Redesigning an antibody against a bacterial DUF2442 protein

The target, a bacterial DUF2442 domain-containing protein: MSKTAYRIAAVAALPGSRLRVEYVGGNLIEVDLSELIAGSRAMSHLADAEQFAAVRVGDYGWTVVWDDDAEMSSDRLMEMALEQRGRTDALEFRRWQERNHLSLNAAAEAIGLTRRTVSQYRTGVRPVPRTVALACKGWEAERDHAPV

The starting antibody's variable domains: VH: DVQLQESGPSLVKPSQTLSLTCSVTGDSIDNNEWSWIRKFPGNRLEYMGYVDDEGDTDYNPSLKSRISITRDTSKNQYYLDLNSVTTEDTATYYCANGQLEYWGQGTLVTVSA VL: DIVLTQSPATLSVTPGNSVSLSCRASQSIIFNLHWYQQKSHESPRLLIKFADILMSGIPSRFSGSGSGTDFTLSINSVETEDFGMYFCQQSDEYPYTFGGGTKLEIK

A model of the two together, with the target as the first chain:
């Protein structure tokens, strides 16, 4: 896994319970946490703008943290940003890889891609072509009908 | 402070391979992504590609059959090879980090018979 | 590839006046737009990253704005050292692409 694609370099609190997250590799996302905060007892105190603004980078860039009880992983923030941006292409690719328990290398081999390309699809840096989406579905179809 | 310095020939003949070196000081090349960019006469900039912190590459599709970017972590250097050059490859070549924040001084490469 | 269109191609200004430079993207790039200055015989210098984040060491007379497809670099009270080329660059999709540039010159 590329540490530049997933390690957080900087985080900033924005109005409306939003975060701006910059990754070491240069990717920058915005994520709205207002629904999460409203629906979570552990994080409900972050509805207060002053407490929300205390966010900092944690765990050597693998998390953001507000306090001992409130932190979020880099990957969860990225996934939420993809959801909020409507990036169903990246989300469907991530779900295909995860439900089939595929590593980056295994996913790349399964459908004839490089590990780098798989990482780019998962992070949303590169749009997932329809041909790749169909390859993922075709791979599952062949697996499900393979002889025992 | 991170510093980058291009080196290599200033004149290359058509059909040859253009080979450039970028020397990086002030950080290990294992800690970042590293790019090549070129500027043509007439001020057009073209992103050529990069090598990441694991040694994997991604190239501009316009160059994909001709370009190779490699690195040597022991020398803290990375390299550009551009095959089968023509006069249209005459440009100033820059090395830079992946975020294009730190740039080398640039080196003019002329492709001429 | 994402096309970035910069306008005007040349902008003549008397020092002390303020200017705005435009960059338009062929599709939404959200805020993934960066501004560079390049003076003669120098490498590009990053001024603004992510549409509006001023880089350390860049004078506060420079500012950036915009999102989606339309972006602006503003220079309040242009100084003589500001003359040169200005480029926008997008990082929303590979390959990264640059605009054609705006030449800022003395009137």
């Amino acid at each position: 896994m590329s540490k530049t694609a997933y390690r957080i370099a900087a985080v900033a609190a924005l109005p409306g319970s939003r975060l701006r997250v910059e990754y070491v590799g240069g990717n920058l996302i915005e994520v709205d946490l207002s629904e999460l905060i409203a629906g979570s007892r552990a994080m409900s105190h972050l509805a207060d703008a002053e407490q929300f603004a205390a966010v900092r980078v944690g765990d050597y860039g693998w998390t953001v943290v507000w306090d001992d009880d409130a932190e979020m992983s880099s990957d969860r923030l990225m996934e939420m940003a993809l959801e909020q941006r409507g990036r169903t292409d990246a989300l469907e690719f991530r779900r295909w890889q995860e439900r089939n328990h595929l590593s980056l290398n295994a996913a790349a081999e399964a459908i004839g891609l490089t590990r780098r390309t798989v990482s780019q699809y998962r992070t949303g840096v590169r749009p997932v072509p329809r041909t790749v989406a169909l390859a993922c579905k075709g791979w599952e179809a062949e697996r499900d009908h393979a002889p025992v | 402070d991170v510093q980058l310095q291009e080196s290599g020939p200033s004149l290359v003949k058509p059909s040859q391979t253009l080979s450039l070196t970028c020397s990086v000081t002030g950080d290990s090349i294992d800690n970042n992504e590293w790019s090549w960019i070129r500027k043509f006469p007439g001020n057009r900039l073209e992103y050529m590609g990069y090598v990441d912190d694991e040694g994997d590459t991604d190239y501009n599709p316009s160059l994909k059959s001709r370009i190779s970017i490699t690195r040597d972590t022991s020398k803290n250097q990375y390299y550009l090879d551009l095959n089968s050059v023509t006069t249209e490859d005459t440009a100033t070549y820059y090395c830079a980090n992946g975020q294009l924040e730190y740039w080398g001084q640039g080196t003019l490469v002329t492709v001429s018979a | 590839d994402i096309v970035l269109t910069q306008s005007p191609a040349t902008l003549s200004v008397t020092p002390g006046n303020s200017v705005s430079l435009s960059c338009r993207a062929s599709q939404s790039i959200i805020f993934n737009l960066h501004w560079y200055q390049q003076k003669s015989h120098e490498s590009p210098r990053l001024l603004i990253k992510f549409a509006d984040i001023l880089m350390s060491g860049i004078p506060s007379r420079f500012s950036g704005s915009g999102s989606g497809t339309d972006f602006t670099l503003s220079i309040n009270s242009v100084e003589t050292e500001d003359f040169g080329m200005y480029f926008c660059q997008q990082s929303d999709e590979y390959p990264y692409t640059f605009g054609g540039g705006t030449k800022l010159e003395i009137k």

The site spans the target's N-terminus, the strands and loop from R20 to E30, R85 and R87, and the helix and loop from T114 to P127. Numbering runs sequentially along each chain, and antibody residues are marked heavy-chain or light-chain. All structures and outcomes here come from a prediction model and may not reflect real binding. Each step is compared with the baseline, the best design so far, initially an antibody that the model cannot place with confidence.

What do the light-chain replacements I30V and E93M do? Predicted affinity rises sharply, and both enter the baseline. The antibody now has a defined position, with light-chain V30 against the target's I29, E30 and R85, and light-chain M93 against R87 and P127. A flexible, nonpolar methionine plausibly suits the proline ring, though either replacement could be responsible.

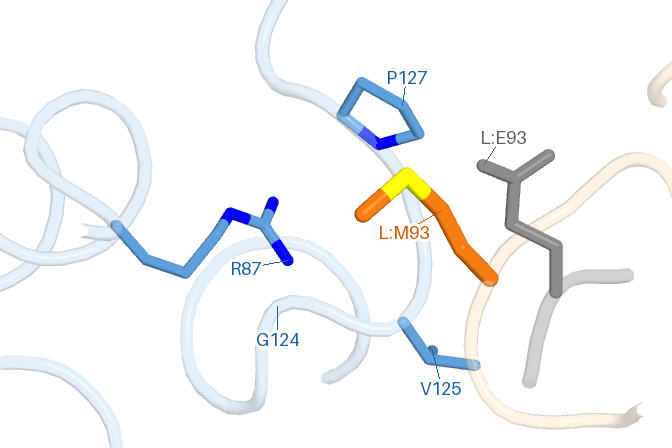
Light-chain E93M near the target's R87, V125 and P127, with the old side chain gray, the new one orange and target residues blue. In every panel, a dashed line is a polar contact in that particular model; some don't hold up in repeat predictions, and the text doesn't count them.

How do heavy-chain D52W and light-chain D52E fare? They score far below the baseline, and the model can no longer place the antibody reliably. The heavy-chain aspartate formed a salt bridge with the target's R116, and the light-chain one with R20. Tryptophan trades charge for bulk, while glutamate keeps the charge but extends its reach. Either could upset the fit.

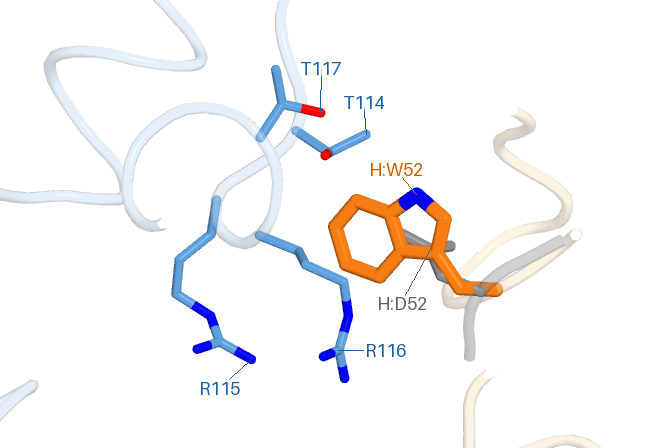
Heavy-chain D52W, overlaid on the earlier pose, near the target's R115 and R116.

What about heavy-chain E33D with light-chain M93D? The modelled interaction gets much weaker, with no dependable binding position. Heavy-chain E33 paired with the target's R116 and hydrogen-bonded to Q120, which a shorter acid may struggle to reach. The light-chain replacement puts a charge where methionine lay against P127.

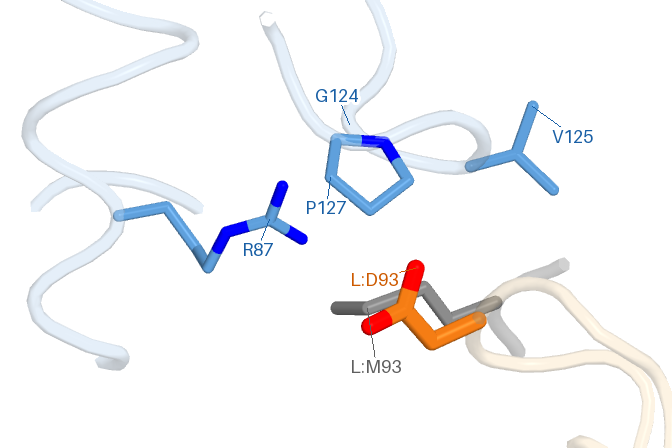
Light-chain M93D, overlaid on the earlier pose, near the target's R87, V125 and P127.

Does heavy-chain Y50S make a difference? It is superior by the score and joins the baseline. Tyrosine hydrogen-bonded to the target's Q120, whereas serine bonds to R116 through both backbone and side chain. Heavy-chain D56 also gains a hold on R116, and light-chain F50 meets E22. Removing the ring probably lets the arginine settle among the loop's polar groups.

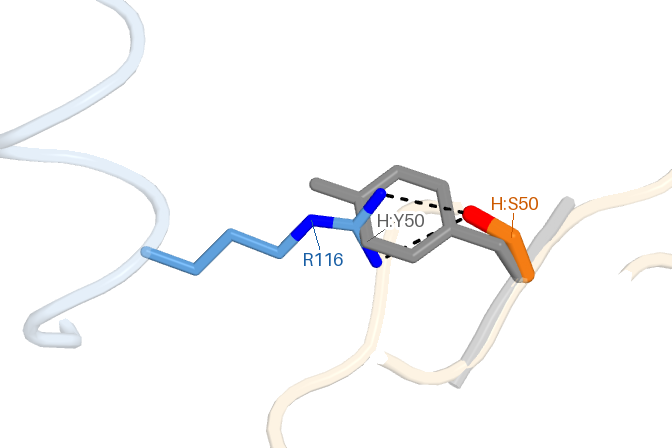
Heavy-chain Y50S beside the target's R116, with the old antibody overlaid on the new pose.

What follows from heavy-chain T57V and light-chain Y94N? Predicted affinity is about level, so neither is kept. Heavy-chain position 57 only grazes the target's R116 either way. Light-chain N94 retains the backbone-to-backbone bond with V125 but gives up tyrosine's bond to R116 and its packing against Q120 and V125. Those losses do not explain the unchanged outcome.

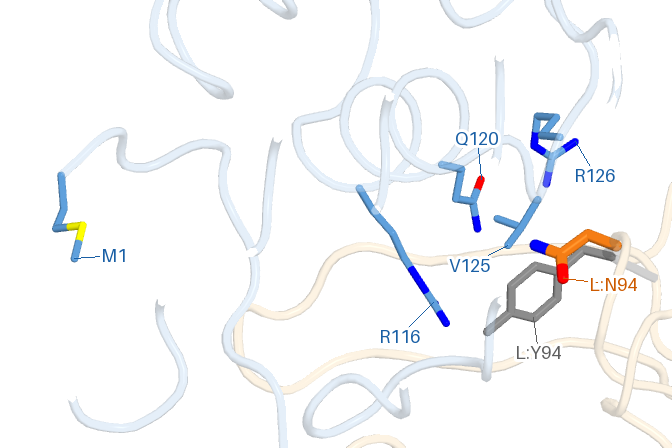
Light-chain Y94N near the target's R116, Q120 and V125.

How does the model respond to light-chain F31N and M93H? The pair is greatly inferior by the score. Phenylalanine lay across the target's L14, R20, L28 and E30, while asparagine offers just a hydrogen bond to E30. Histidine keeps P127 but loses methionine's contact with V125. Light-chain F50 and D52 also release R20, and new heavy-chain contacts with K3 and T4 suggest an unhelpful shift toward the N-terminus.

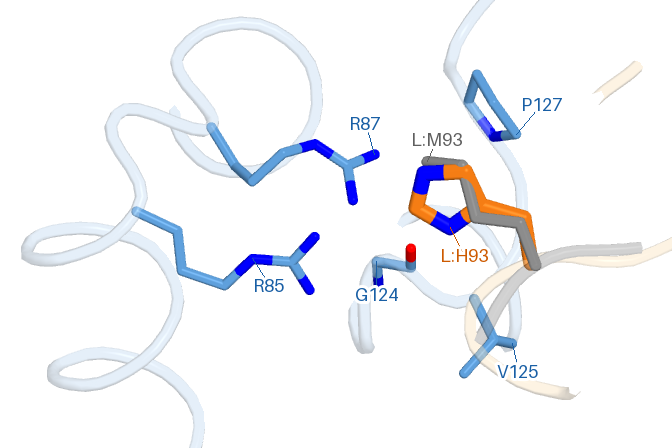
Light-chain M93H near the target's V125 and P127.

What happens with heavy-chain S50T and light-chain F50Y? The modelled interaction gets weaker. Tyrosine adds a hydrogen bond to the backbone of the target's G26 but leaves E22. Threonine loses both of serine's bonds to R116, and although heavy-chain D52 gains a salt bridge there, heavy-chain D56 and D58 lose bonds to R116 and Q120. The extra methyl group may crowd this polar cluster, but its effect is not isolated.

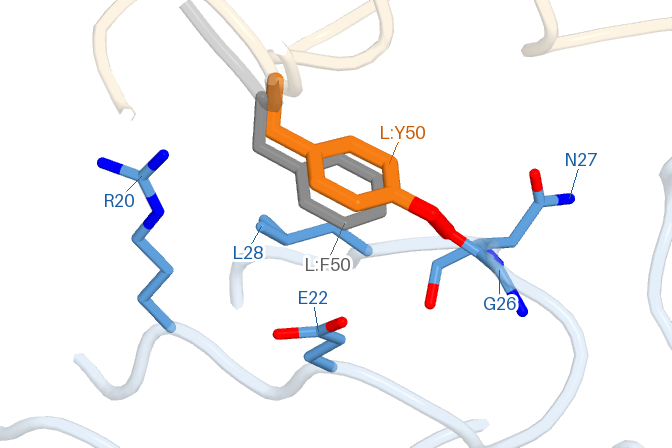
Light-chain F50Y near the target's E22, G26, N27 and L28.

Where does heavy-chain E33W lead? Predicted affinity falls. Glutamate's salt bridge with the target's R116 gives way to glancing contact with G25 and R116. Heavy-chain D52 picks up a salt bridge, but heavy-chain S50 and D56 lose their backbone bonds to the arginine, suggesting that the large ring disturbs its neighbors.

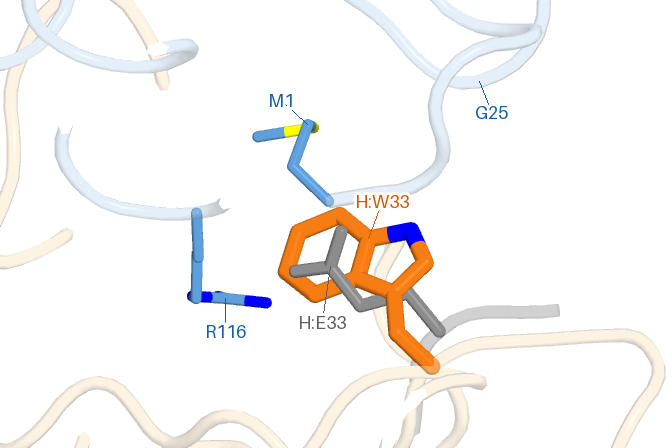
Heavy-chain E33W near the target's G25 and R116.

And light-chain D92S with M93E? This design scores far below the baseline. Serine cannot preserve aspartate's salt bridge with the target's R85, and glutamate touches P127 but no longer V125. Light-chain S28 loses its bond to R85 too. Moving the negative charge one position along appears to suit neither the arginine nor the nonpolar patch.

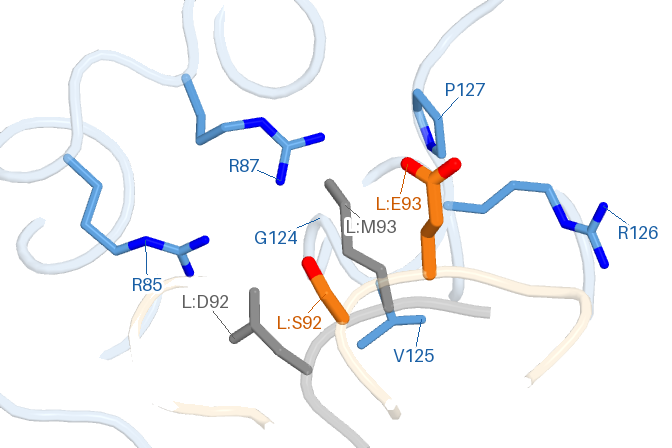
Light-chain D92S and M93E near the target's R85, R87, V125 and P127.

What comes of heavy-chain Q99I and light-chain I53F? Predicted affinity drops steeply. Isoleucine, like glutamine, only brushes the target's V24, G25 and G26, and phenylalanine loses a faint contact with R20. These local changes explain little. Elsewhere, light-chain F31 and F50 lose contacts while the heavy chain gains some at S2 and T4, again suggesting a shifted antibody.

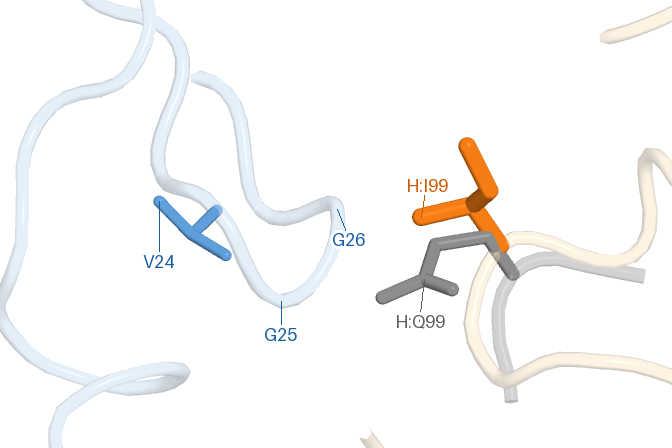
Heavy-chain Q99I beside the target's V24, G25 and G26.

What does heavy-chain E33D do alone? The score is essentially unchanged, and the baseline keeps glutamate. Aspartate loses the salt bridge and merely skims the target's S2 and R116, so that bridge seems dispensable. This points to light-chain M93D as the likelier cause of the earlier collapse, although the baseline has since changed.

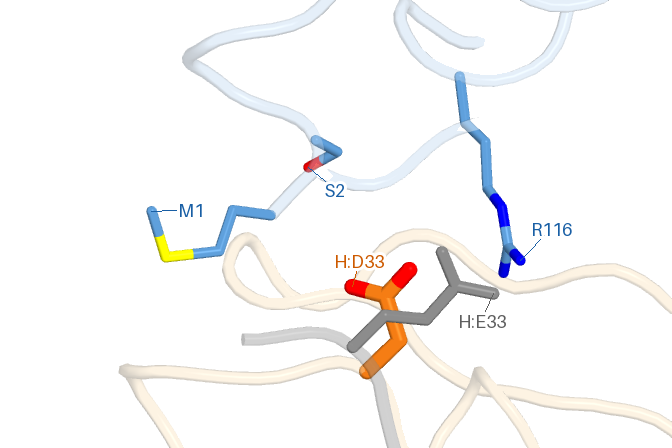
Heavy-chain E33D near the target's S2 and R116.

How do heavy-chain V51D and light-chain N32T turn out? The modelled interaction is far weaker, and its geometry becomes uncertain. Asparagine rested on the target's L28 and bonded to its backbone, which the shorter threonine may not manage. Valine hardly met R116, but a charge in its place could disturb the antibody's own packing.

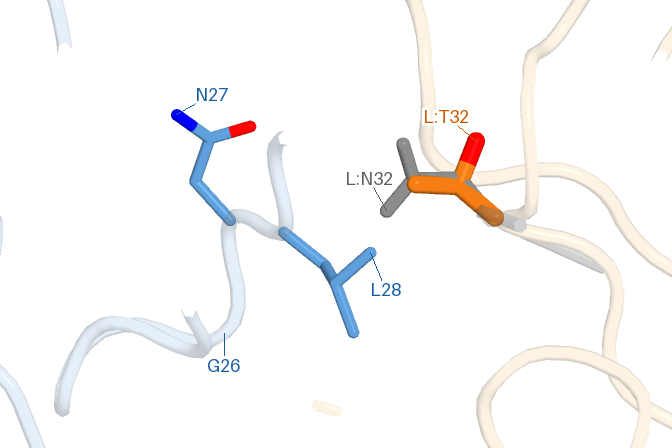
Light-chain N32T, overlaid on the earlier pose, near the target's G26, N27 and L28.

What is the effect of light-chain S28P and F31G? Predicted affinity rises, and both are carried forward. Proline keeps serine's backbone bond to the target's R85, while glycine gives up phenylalanine's broad packing and just grazes L28. Meanwhile, heavy-chain D52 gains a salt bridge with R116, and heavy-chain Q99 bonds to the backbone of V24. A reshaped light-chain loop may seat the whole antibody better, though neither replacement can be credited alone.

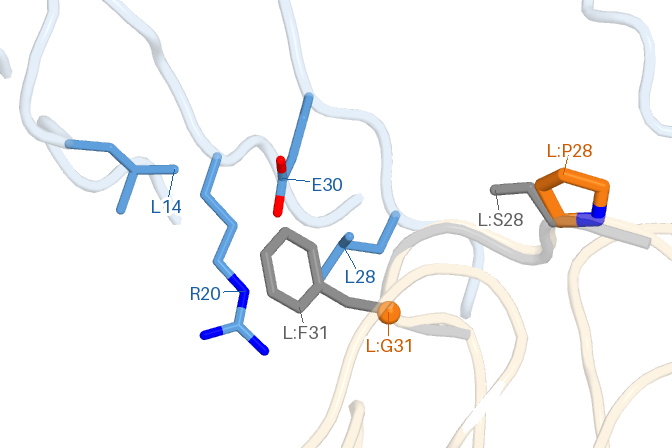
Light-chain S28P and F31G near the target's L14, R20, L28 and E30.

What do heavy-chain D56N and light-chain F50W bring? They are inferior by the score. Asparagine keeps aspartate's contacts with the target's R116. Tryptophan keeps the packing on E22, G26 and L28 and adds hydrogen bonds to R20 and the G26 backbone. The contacts do not account for the decline, though losing a negative charge beside R116 could contribute.

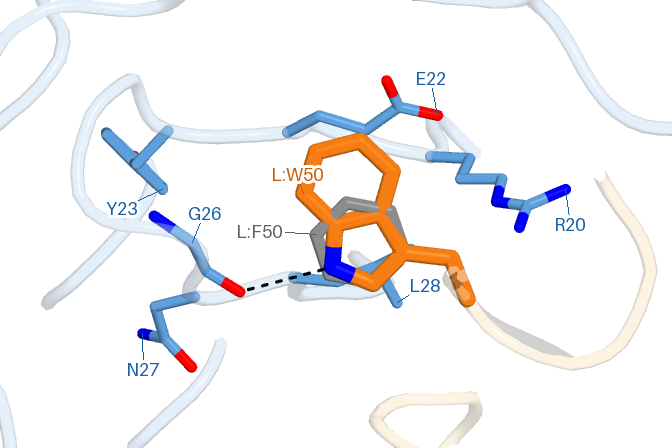
Light-chain F50W near the target's R20, E22, G26 and L28.

The best design carries heavy-chain Y50S and light-chain S28P, I30V, F31G and E93M. It scores far above the start and has a confidently modelled interface.

Its sequences are: VH: DVQLQESGPSLVKPSQTLSLTCSVTGDSIDNNEWSWIRKFPGNRLEYMGSVDDEGDTDYNPSLKSRISITRDTSKNQYYLDLNSVTTEDTATYYCANGQLEYWGQGTLVTVSA VL: DIVLTQSPATLSVTPGNSVSLSCRASQPIVGNLHWYQQKSHESPRLLIKFADILMSGIPSRFSGSGSGTDFTLSINSVETEDFGMYFCQQSDMYPYTFGGGTKLEIK

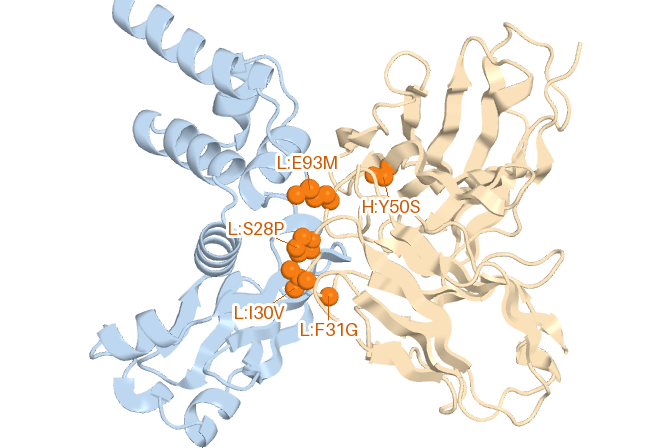
The final complex, with the target pale blue, the antibody pale orange and side chains that differ from the start as orange spheres.

The predictions favor surrounding the target's R116 with a small serine at heavy-chain 50 and acids at heavy-chain 33, 52, 56 and 58, with either glutamate or aspartate tolerated at 33. Further salt bridges join heavy-chain E54 to R115, heavy-chain D58 to R126, and light-chain D52, D92 and K49 to R20, R85 and E22, respectively.

Around the target's L28 and E30, the favored light chain offers phenylalanine at 50, asparagine at 32 and valine at 30, supported by proline at 28 and glycine at 31. At V125 and P127, it supplies nonpolar methionine at 93, beside a backbone bond from 94.

The predictions discourage bulky rings at heavy-chain 33 and 50. Less certainly, because these replacements came in pairs, they disfavor acids or histidine at light-chain 93, larger rings at light-chain 50, and removing the acids that face the target's arginines at heavy-chain 52 and 56 and light-chain 92.